Researcher: The surface in question is a stretch of strands, with bordering loop residues, on a DUF6504 family protein from Alicyclobacillus. The binder is a nanobody, numbered sequentially along its chain rather than by an antibody scheme.

The target, possibly one domain of the protein, is: MSRILHRSIEILEFASDGFTPRVFQDRGVIRVITDLIDRWAESGDWLNGERDRWVFRILTEDMSVFDIERVEEPVLGAETRSTAVDPVRYGVRWYLYRVWD

The starting binder is: QVQLVETGGGLVQAGGSLRLSCATSGFTYSNYIEGWYRQAPGKERELVASILNSGREYYADSVKGRFTISRDNAKNTISLEMNSLKPDDTAVYYCNIRLLGRGLTTNWGQGTQVTVSS

Modelled complex:
């Protein structure tokens, strides 16, 4: 049974590719990723302010399945001043989107 | 259409053994997790054991060393060999397949009763 969560998480460790997460923290709970089930890009609903993202479907040590999202978002404060000379800078944010236990 | 059929439940004395089997059919996904869950009266359904299509196994702490999950790919079956059974193992046992494609689906068998008498 899956549940939609939509909350921020922190990636504590990446694979050697620097892109695939290996360990994350969710509300103070450290979770170790044992398997990458699938990875895909999704287009955001730009009309509603959603950004494009990478989705990682992962399995943790207890066999729970999560969808976690990697989203590039403007750096806080940069959105108020963007010009051709000073382009908007983006940071990476990670979100827990779905849990399936 | 995914089909899951459990067999092998029954009544057994404490310390005894049972072997549950689950015939699986009707799916072609390459990424899936097969497993056994159980539910005792008044309790939530809990994961007992899982096996990935890669062969990696997981066991709940309460059953480690006593239960063994296995897969027979030629027969499209998974099995749960249960040894050193305790009254606390009494529950309905459900075969489960989690299909891990984009649609994410969970498929359950009808369940088989295991009763362990003291």
């Amino acid at each position: 049974m899956s549940r939609i969560l939509h909350r921020s998480i922190e990636i504590l460790e990446f694979a050697s590719d620097g892109f695939t997460p290996r360990v994350f923290q969710d509300r103070g709970v450290i979770r170790v990723i044992t398997d990458l089930i699938d990875r895909w890009a999704e287009s955001g609903d730009w009309l509603n302010g959603e950004r494009d993202r990478w989705v990682f479907r992962i399995l943790t040590e207890d066999m729970s399945v999560f969808d976690i999202e990697r989203v590039e978002e403007p750096v806080l404060g940069a959105e108020t001043r963007s010009t051709a000379v000073d382009p908007v800078r983006y940071g990476v944010r990670w979100y827990l989107y779905r849990v399936w236990d | 259409q995914v089909q899951l059929v459990e067999t092998g439940g029954g009544l057994v004395q404490a310390g005894g053994s049972l072997r549950l089997s689950c015939a699986t059919s009707g799916f072609t996904y390459s990424n899936y997790i097969e497993g056994w869950y159980r539910q005792a009266p008044g309790k939530e359904r809990e994961l007992v054991a899982s096996i990935l299509n890669s062969g990696r196994e997981y066991y709940a702490d309460s059953v480690k060393g006593r239960f063994t999950i296995s897969r027979d790919n030629a027969k499209n079956t998974i099995s749960l060999e249960m040894n050193s059974l305790k009254p606390d193992d009494t529950a309905v046992y459900y075969c489960n397949i989690r299909l891990l494609g984009r649609g994410l689906t969970t498929n359950w068998g009808q369940g088989t009763q295991v009763t362990v008498s003291s």

Modeller: All the structures and binding outcomes here are computed, not measured. Each trial is compared with the parent, meaning the best design so far. The starting binder has no reliably predicted placement on the target.

Researcher: Does L104V, in CDR3, tend to improve or spoil binding?

Modeller: It seems to do neither in the predictions, so the parent stays. The smaller valine rests against target W100, but the leucine has no dependable pose for comparison.

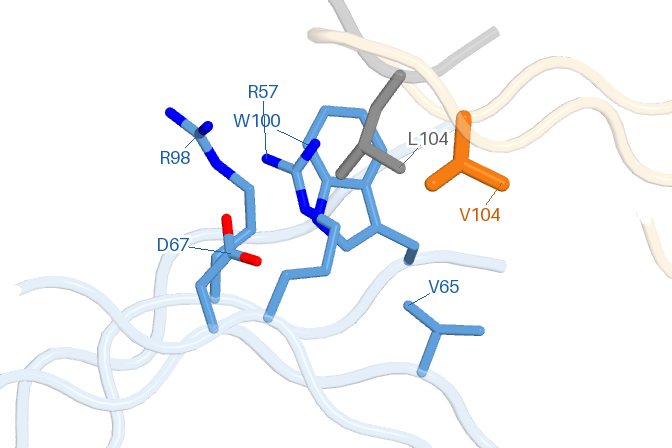
L104V near target R57, V65, D67, R98 and W100, with the old side chain gray, the new one orange and target residues blue. Dashes in these pictures mark polar contacts in a single prediction; the discussion ignores those that don't recur across predictions.

Researcher: Is binding impaired by L104G?

Modeller: Yes, predicted binding is impaired. Glycine removes the side chain and loosens the backbone, either of which might matter, but neither design has a trustworthy pose.

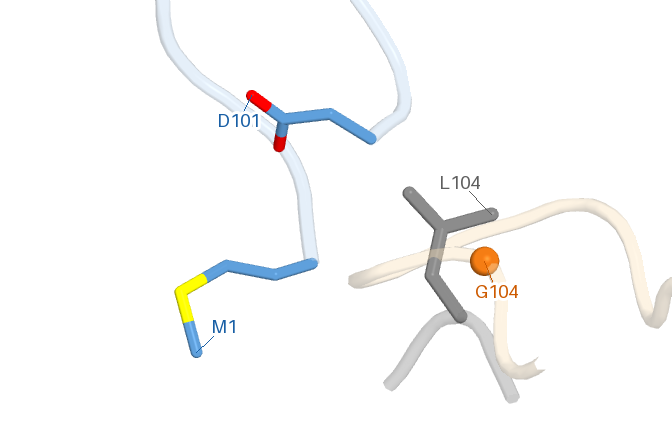
L104G near target M1 and D101, with the old binder laid onto the new pose.

Researcher: What is the impact of R98L, also in CDR3, on binding strength?

Modeller: Predicted strength decreases. Leucine gives up arginine's charge and hydrogen-bonding tip, though with both placements uncertain, no particular contact can be blamed.

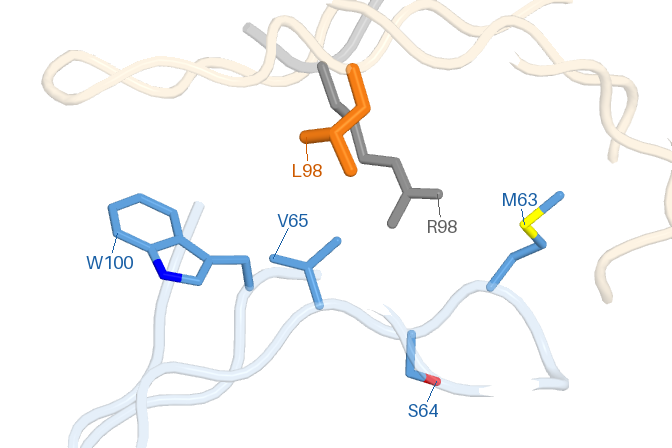
R98L near target M63, S64, V65 and W100.

Researcher: Would you expect E57I, in CDR2, to help the binder engage the target?

Modeller: Yes, it should help greatly, and this design becomes the parent. The binder now has a credible pose, yet the isoleucine only grazes target M63, so direct contact hardly explains the gain. Removing a negative charge near the target's acidic E61 and D62 may help, or isoleucine may steady CDR2.

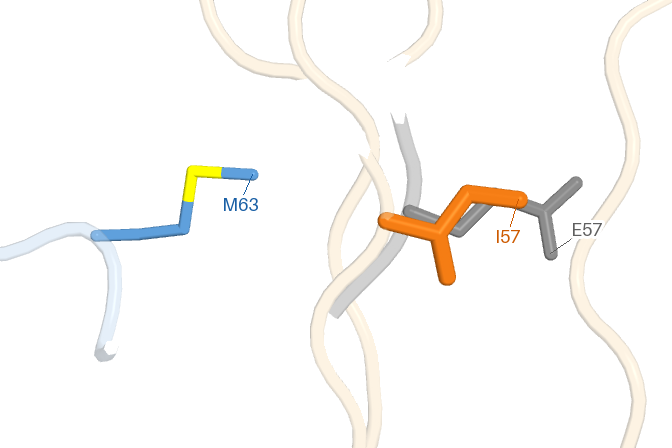
E57I near target M63.

Researcher: Does N31Y, in CDR1, tend to improve or spoil binding?

Modeller: It tends to spoil predicted binding. Both residues lie against target I37, but with tyrosine, binder L52 leaves target D35 and binder R56 loses its hydrogen bond to the backbone of target T60. The bulky ring may shift the binder enough to disturb CDR2.

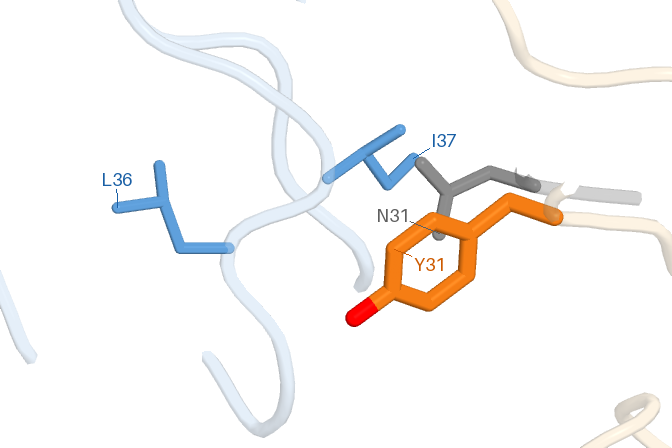
N31Y near target L36 and I37.

Researcher: Is binding impaired by Y58I, in CDR2?

Modeller: Yes, severely in the model. The tyrosine lies against target D62 and M63, while the isoleucine variant has no reliable pose. A short, branched side chain probably cannot cover that loop edge as a broad ring does.

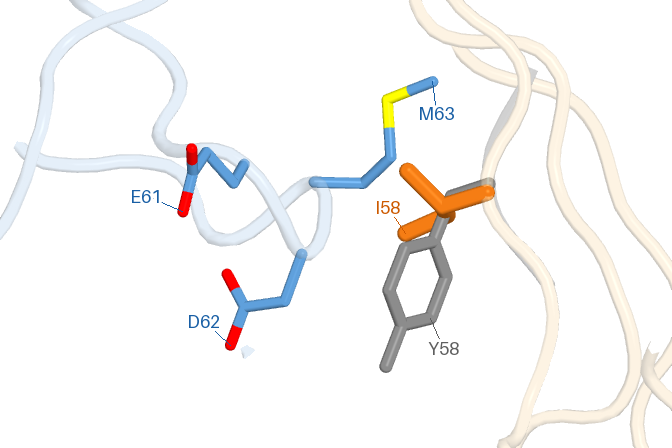
Y58I near target E61, D62 and M63, with the variant laid onto the earlier design's pose.

Researcher: What is the impact of R98F?

Modeller: Predicted strength decreases sharply. Binder R98 hydrogen-bonds to the backbone of target M63 and W100 and leans on that tryptophan. With phenylalanine, the placement becomes uncertain. A ring cannot donate those hydrogen bonds, and neither can the leucine tried earlier, which may explain both losses.

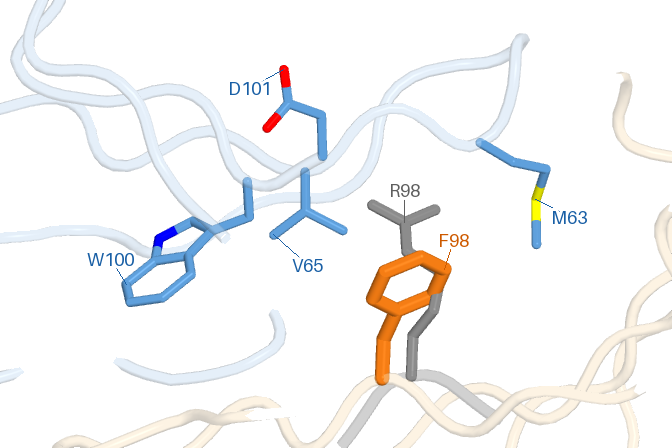
R98F near target M63, V65, W100 and D101.

Researcher: Would you expect I57T to help engagement?

Modeller: No, it should hinder it considerably. Either residue just brushes target M63, and the differences lie elsewhere. Binder I33, L52 and R56 lose packing against target M63, D35 and T34 respectively, while binder S50 gains contact with target M63 and binder T106 a hydrogen bond to target W100. Threonine is uncharged and branched like isoleucine, so I infer that a larger nonpolar side chain matters here, beyond removing glutamate's charge.

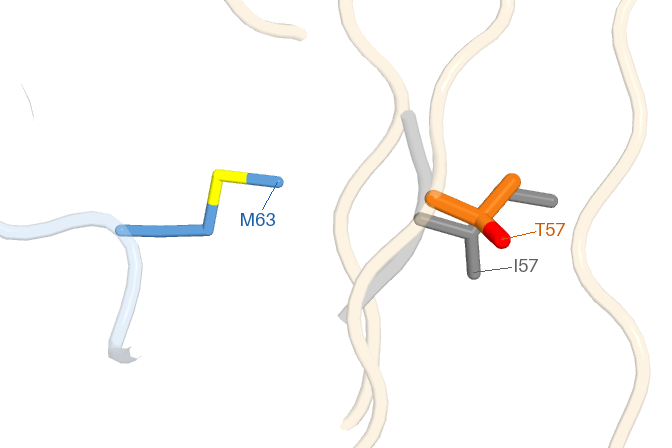
I57T near target M63.

Researcher: Does G103P, in CDR3, tend to improve or spoil binding?

Modeller: It tends to improve predicted binding, and the variant becomes the parent, carrying E57I+G103P. Neither residue makes a consistent target contact, and binder R56 even loses its packing against target T34, so contacts do not explain the gain. Proline restricts the backbone and may hold CDR3 in a useful shape.

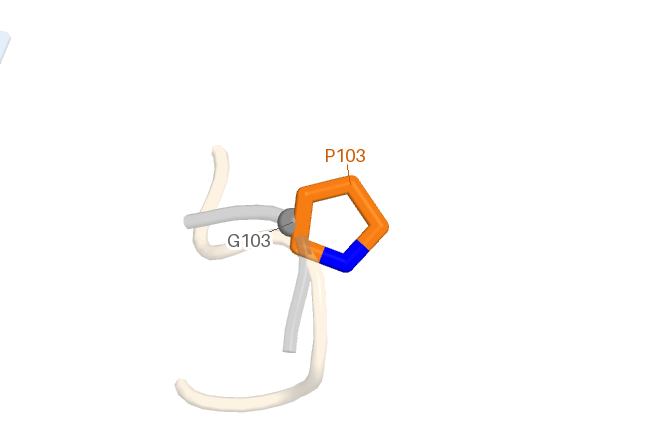
G103P, with no target residue close enough to be drawn.

Researcher: Is binding impaired by R102K, next door?

Modeller: Yes, the predicted loss is large. Lysine keeps both of the arginine's contacts, a salt bridge with target D38 and packing against target W40. Binder R56 regains target T34, while binder Y58 slips off target E61. These shifts hardly account for such a drop. Arginine's flat guanidinium group may suit a tryptophan and a carboxylate better than lysine's compact tip.

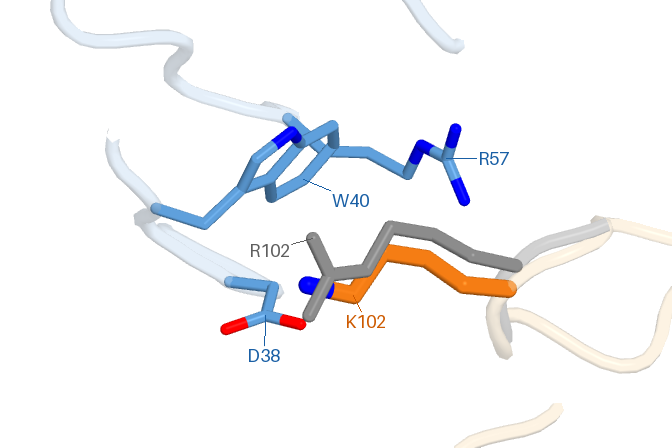
R102K near target D38, W40 and R57.

Researcher: What is the impact of Y58R?

Modeller: Computed strength decreases markedly. The tyrosine covers target E61, D62 and M63. Arginine keeps E61 and M63 and adds a hydrogen bond to the E61 backbone, but loses D62. Meanwhile binder R56 loses its hydrogen bonds to the backbone of target T60 and E61, and its contact with target M63. The two arginines may compete for one loop, so an acidic patch need not reward more positive charge.

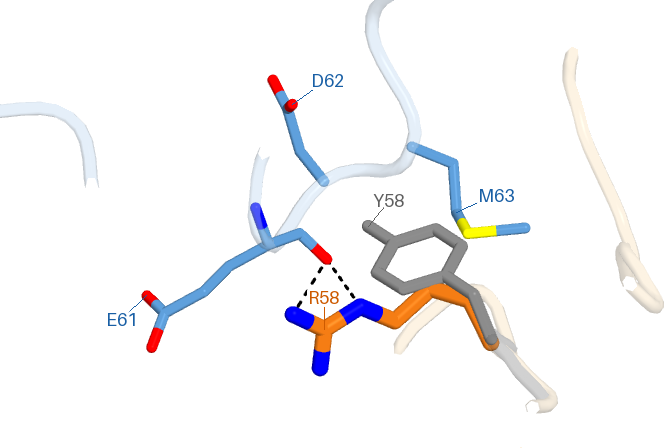
Y58R near target E61, D62 and M63.

Researcher: Would you expect R102F to help engagement?

Modeller: No, it should hinder it badly. The parent's arginine meets target D38 and W40, whereas the variant has no dependable pose. Phenylalanine could in principle stack on tryptophan, but it offers the aspartate no partner, so flatness alone seems insufficient.

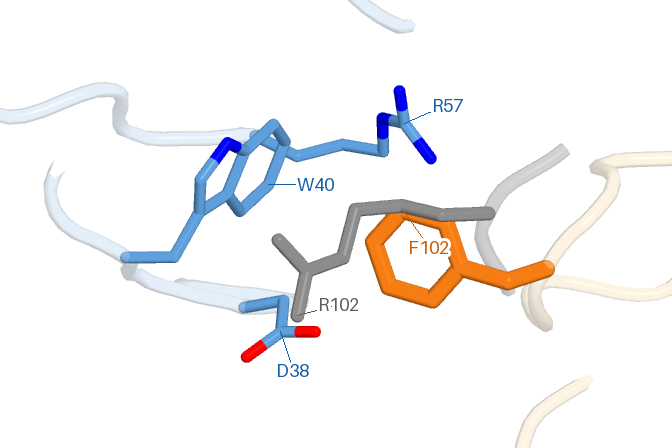
R102F near target D38, W40 and R57.

Researcher: Does R98M tend to improve or spoil binding?

Modeller: It tends to spoil predicted binding heavily, and the pose is no longer reliable. In this parent, binder R98 only skims target M63, V65, W100 and D101, so its contacts understate its apparent importance. Methionine is long and flexible too, which suggests that the charged, hydrogen-bonding tip is what all the replacements lack.

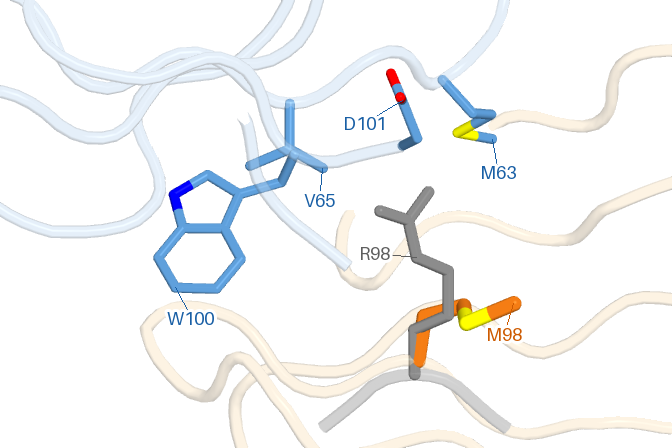
R98M near target M63, V65, W100 and D101, with the variant laid onto the earlier design's pose.

Researcher: Is binding impaired by I33M, in CDR1?

Modeller: No, predicted binding is preserved, and the parent stays. Isoleucine touches target L59 and M63, methionine only M63. Binder R56 picks up target T34, and binder R98 hydrogen-bonds to the backbone of target D101. In exchange, binder L52 leaves target M63, and binder R56 and Y58 each lose an interaction with target E61. The gains and losses may roughly cancel.

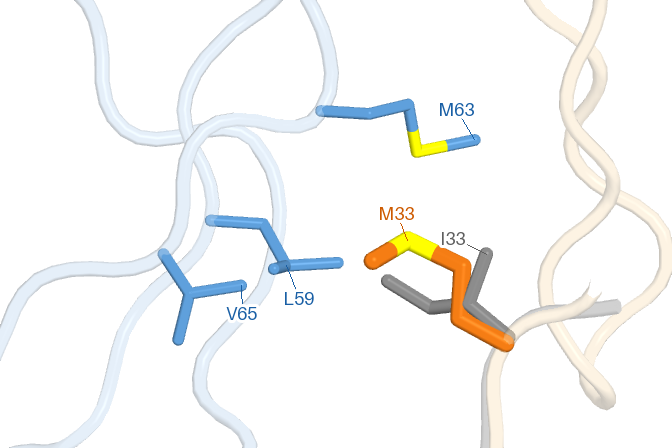
I33M near target L59, M63 and V65.

Researcher: What is the impact of R102Q?

Modeller: Predicted strength decreases steeply, with no convincing pose. Glutamine can hydrogen-bond, but it cannot form arginine's salt bridge with target D38 and offers target W40 less surface. Taken with lysine and phenylalanine, this suggests that the position needs positive charge and a flat group together.

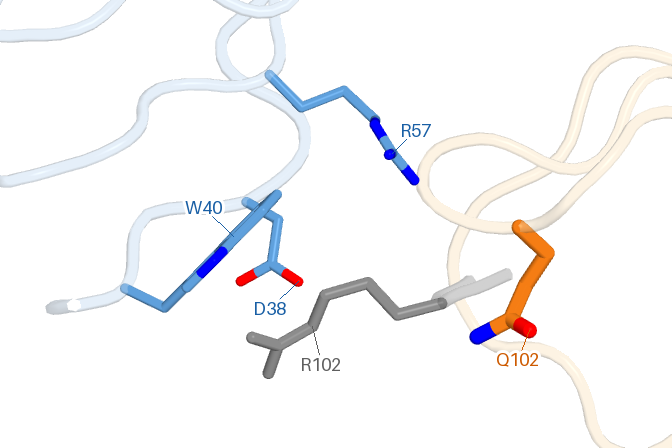
R102Q near target D38, W40 and R57, with the variant laid onto the earlier design's pose.

Researcher: Would you expect L104V to help engagement on the present parent?

Modeller: Yes, it should help, and it is carried forward. Leucine contacts target R57, V65 and W100. Valine gives up V65 and keeps the other two, while binder P103 now settles against target W100. The smaller side chain may let the loop sit closer. The same change is neutral in the starting binder, so its predicted value depends on the rest of the design.

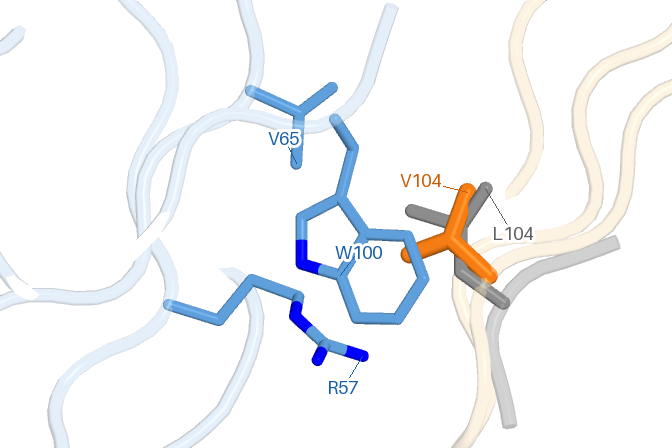
L104V near target R57, V65 and W100.

Researcher: Does S50G, in CDR2, tend to improve or spoil binding?

Modeller: It seems to do neither in the model, and the parent stays. Both residues are at the fringe of target M63. Binder L47 gains contact with that methionine, while binder R98 loses its hydrogen bond to the methionine's backbone. The serine hydroxyl appears dispensable.

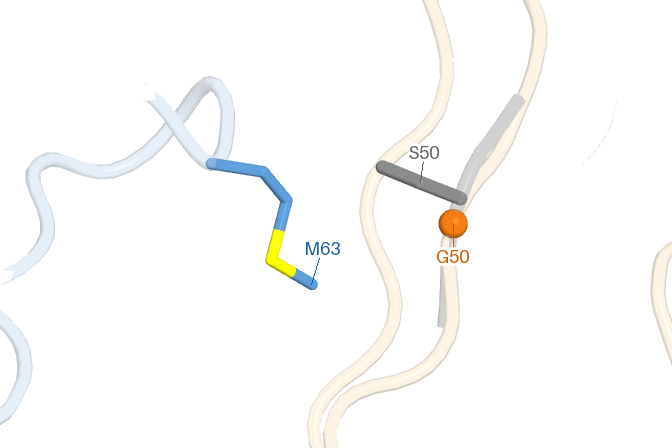
S50G near target M63.

Researcher: Is binding impaired by I57K?

Modeller: Yes, predicted binding is strongly impaired. Lysine, like isoleucine, scarcely reaches target M63, and binder R56 loses its packing against target E61, a small shift for so large a drop. Negative, positive and small polar residues all trail isoleucine here, which points to a nonpolar side chain supporting CDR2 rather than to a simple charge effect.

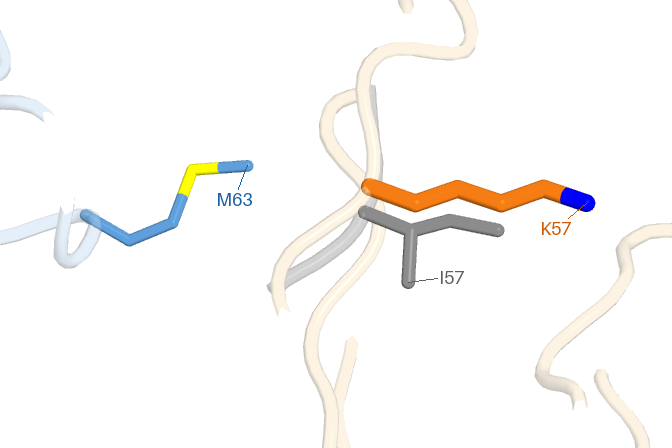
I57K near target M63.

Researcher: What is the impact of Y58I on the present parent?

Modeller: Predicted strength again decreases sharply. The tyrosine spans target E61, D62 and M63, and without it the placement is uncertain. The CDR3 improvements do not appear to make up for losing the ring.

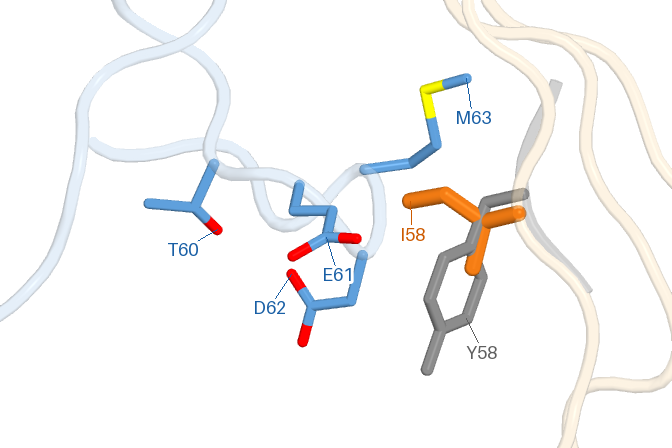
Y58I near target T60, E61, D62 and M63, with the variant laid onto the earlier design's pose.

Researcher: Which design is best overall?

Modeller: The one carrying E57I+G103P+L104V, which has a confidently modelled interface and is predicted to bind far better than the start.

Its sequence is: QVQLVETGGGLVQAGGSLRLSCATSGFTYSNYIEGWYRQAPGKERELVASILNSGRIYYADSVKGRFTISRDNAKNTISLEMNSLKPDDTAVYYCNIRLLGRPVTTNWGQGTQVTVSS

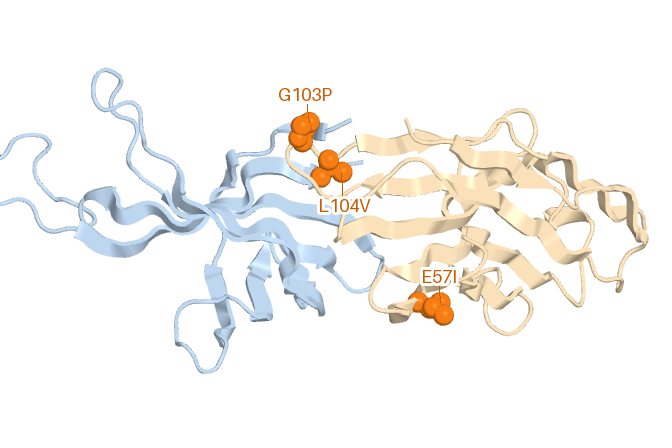
The whole final complex, with the target pale blue, the binder pale orange and the side chains that differ from the start as orange spheres.

Researcher: What does this target want from a binder?

Modeller: The predictions favor a binder that surrounds target M63 and its loop. Binder I33 and L52 give nonpolar cover to target L59 and M63, and the ring of binder Y58 spans target E61 to M63. Binder R56, never itself changed, forms a salt bridge with target D35 and hydrogen bonds to target T34 and the backbone of T60 and E61. Binder N31 and L100 flank target I37.

In CDR3, they favor arginine at binder positions 98 and 102. The first hydrogen-bonds to the backbone of target M63 and W100. The second rests on target W40, although the salt bridge to target D38 seen in earlier parents is not among the final contacts. The backbone of binder G101 hydrogen-bonds to target R57, and compact, nonpolar binder P103 and V104 fit against target W100. Binder position 57 does best with isoleucine despite hardly meeting the target.

Methionine at binder 33 and glycine at 50 are tolerated. The predictions argue against a bulky ring at binder 31, polar or charged residues at 57, giving up the tyrosine at 58, glycine at 104, and replacing either CDR3 arginine, even with lysine at 102.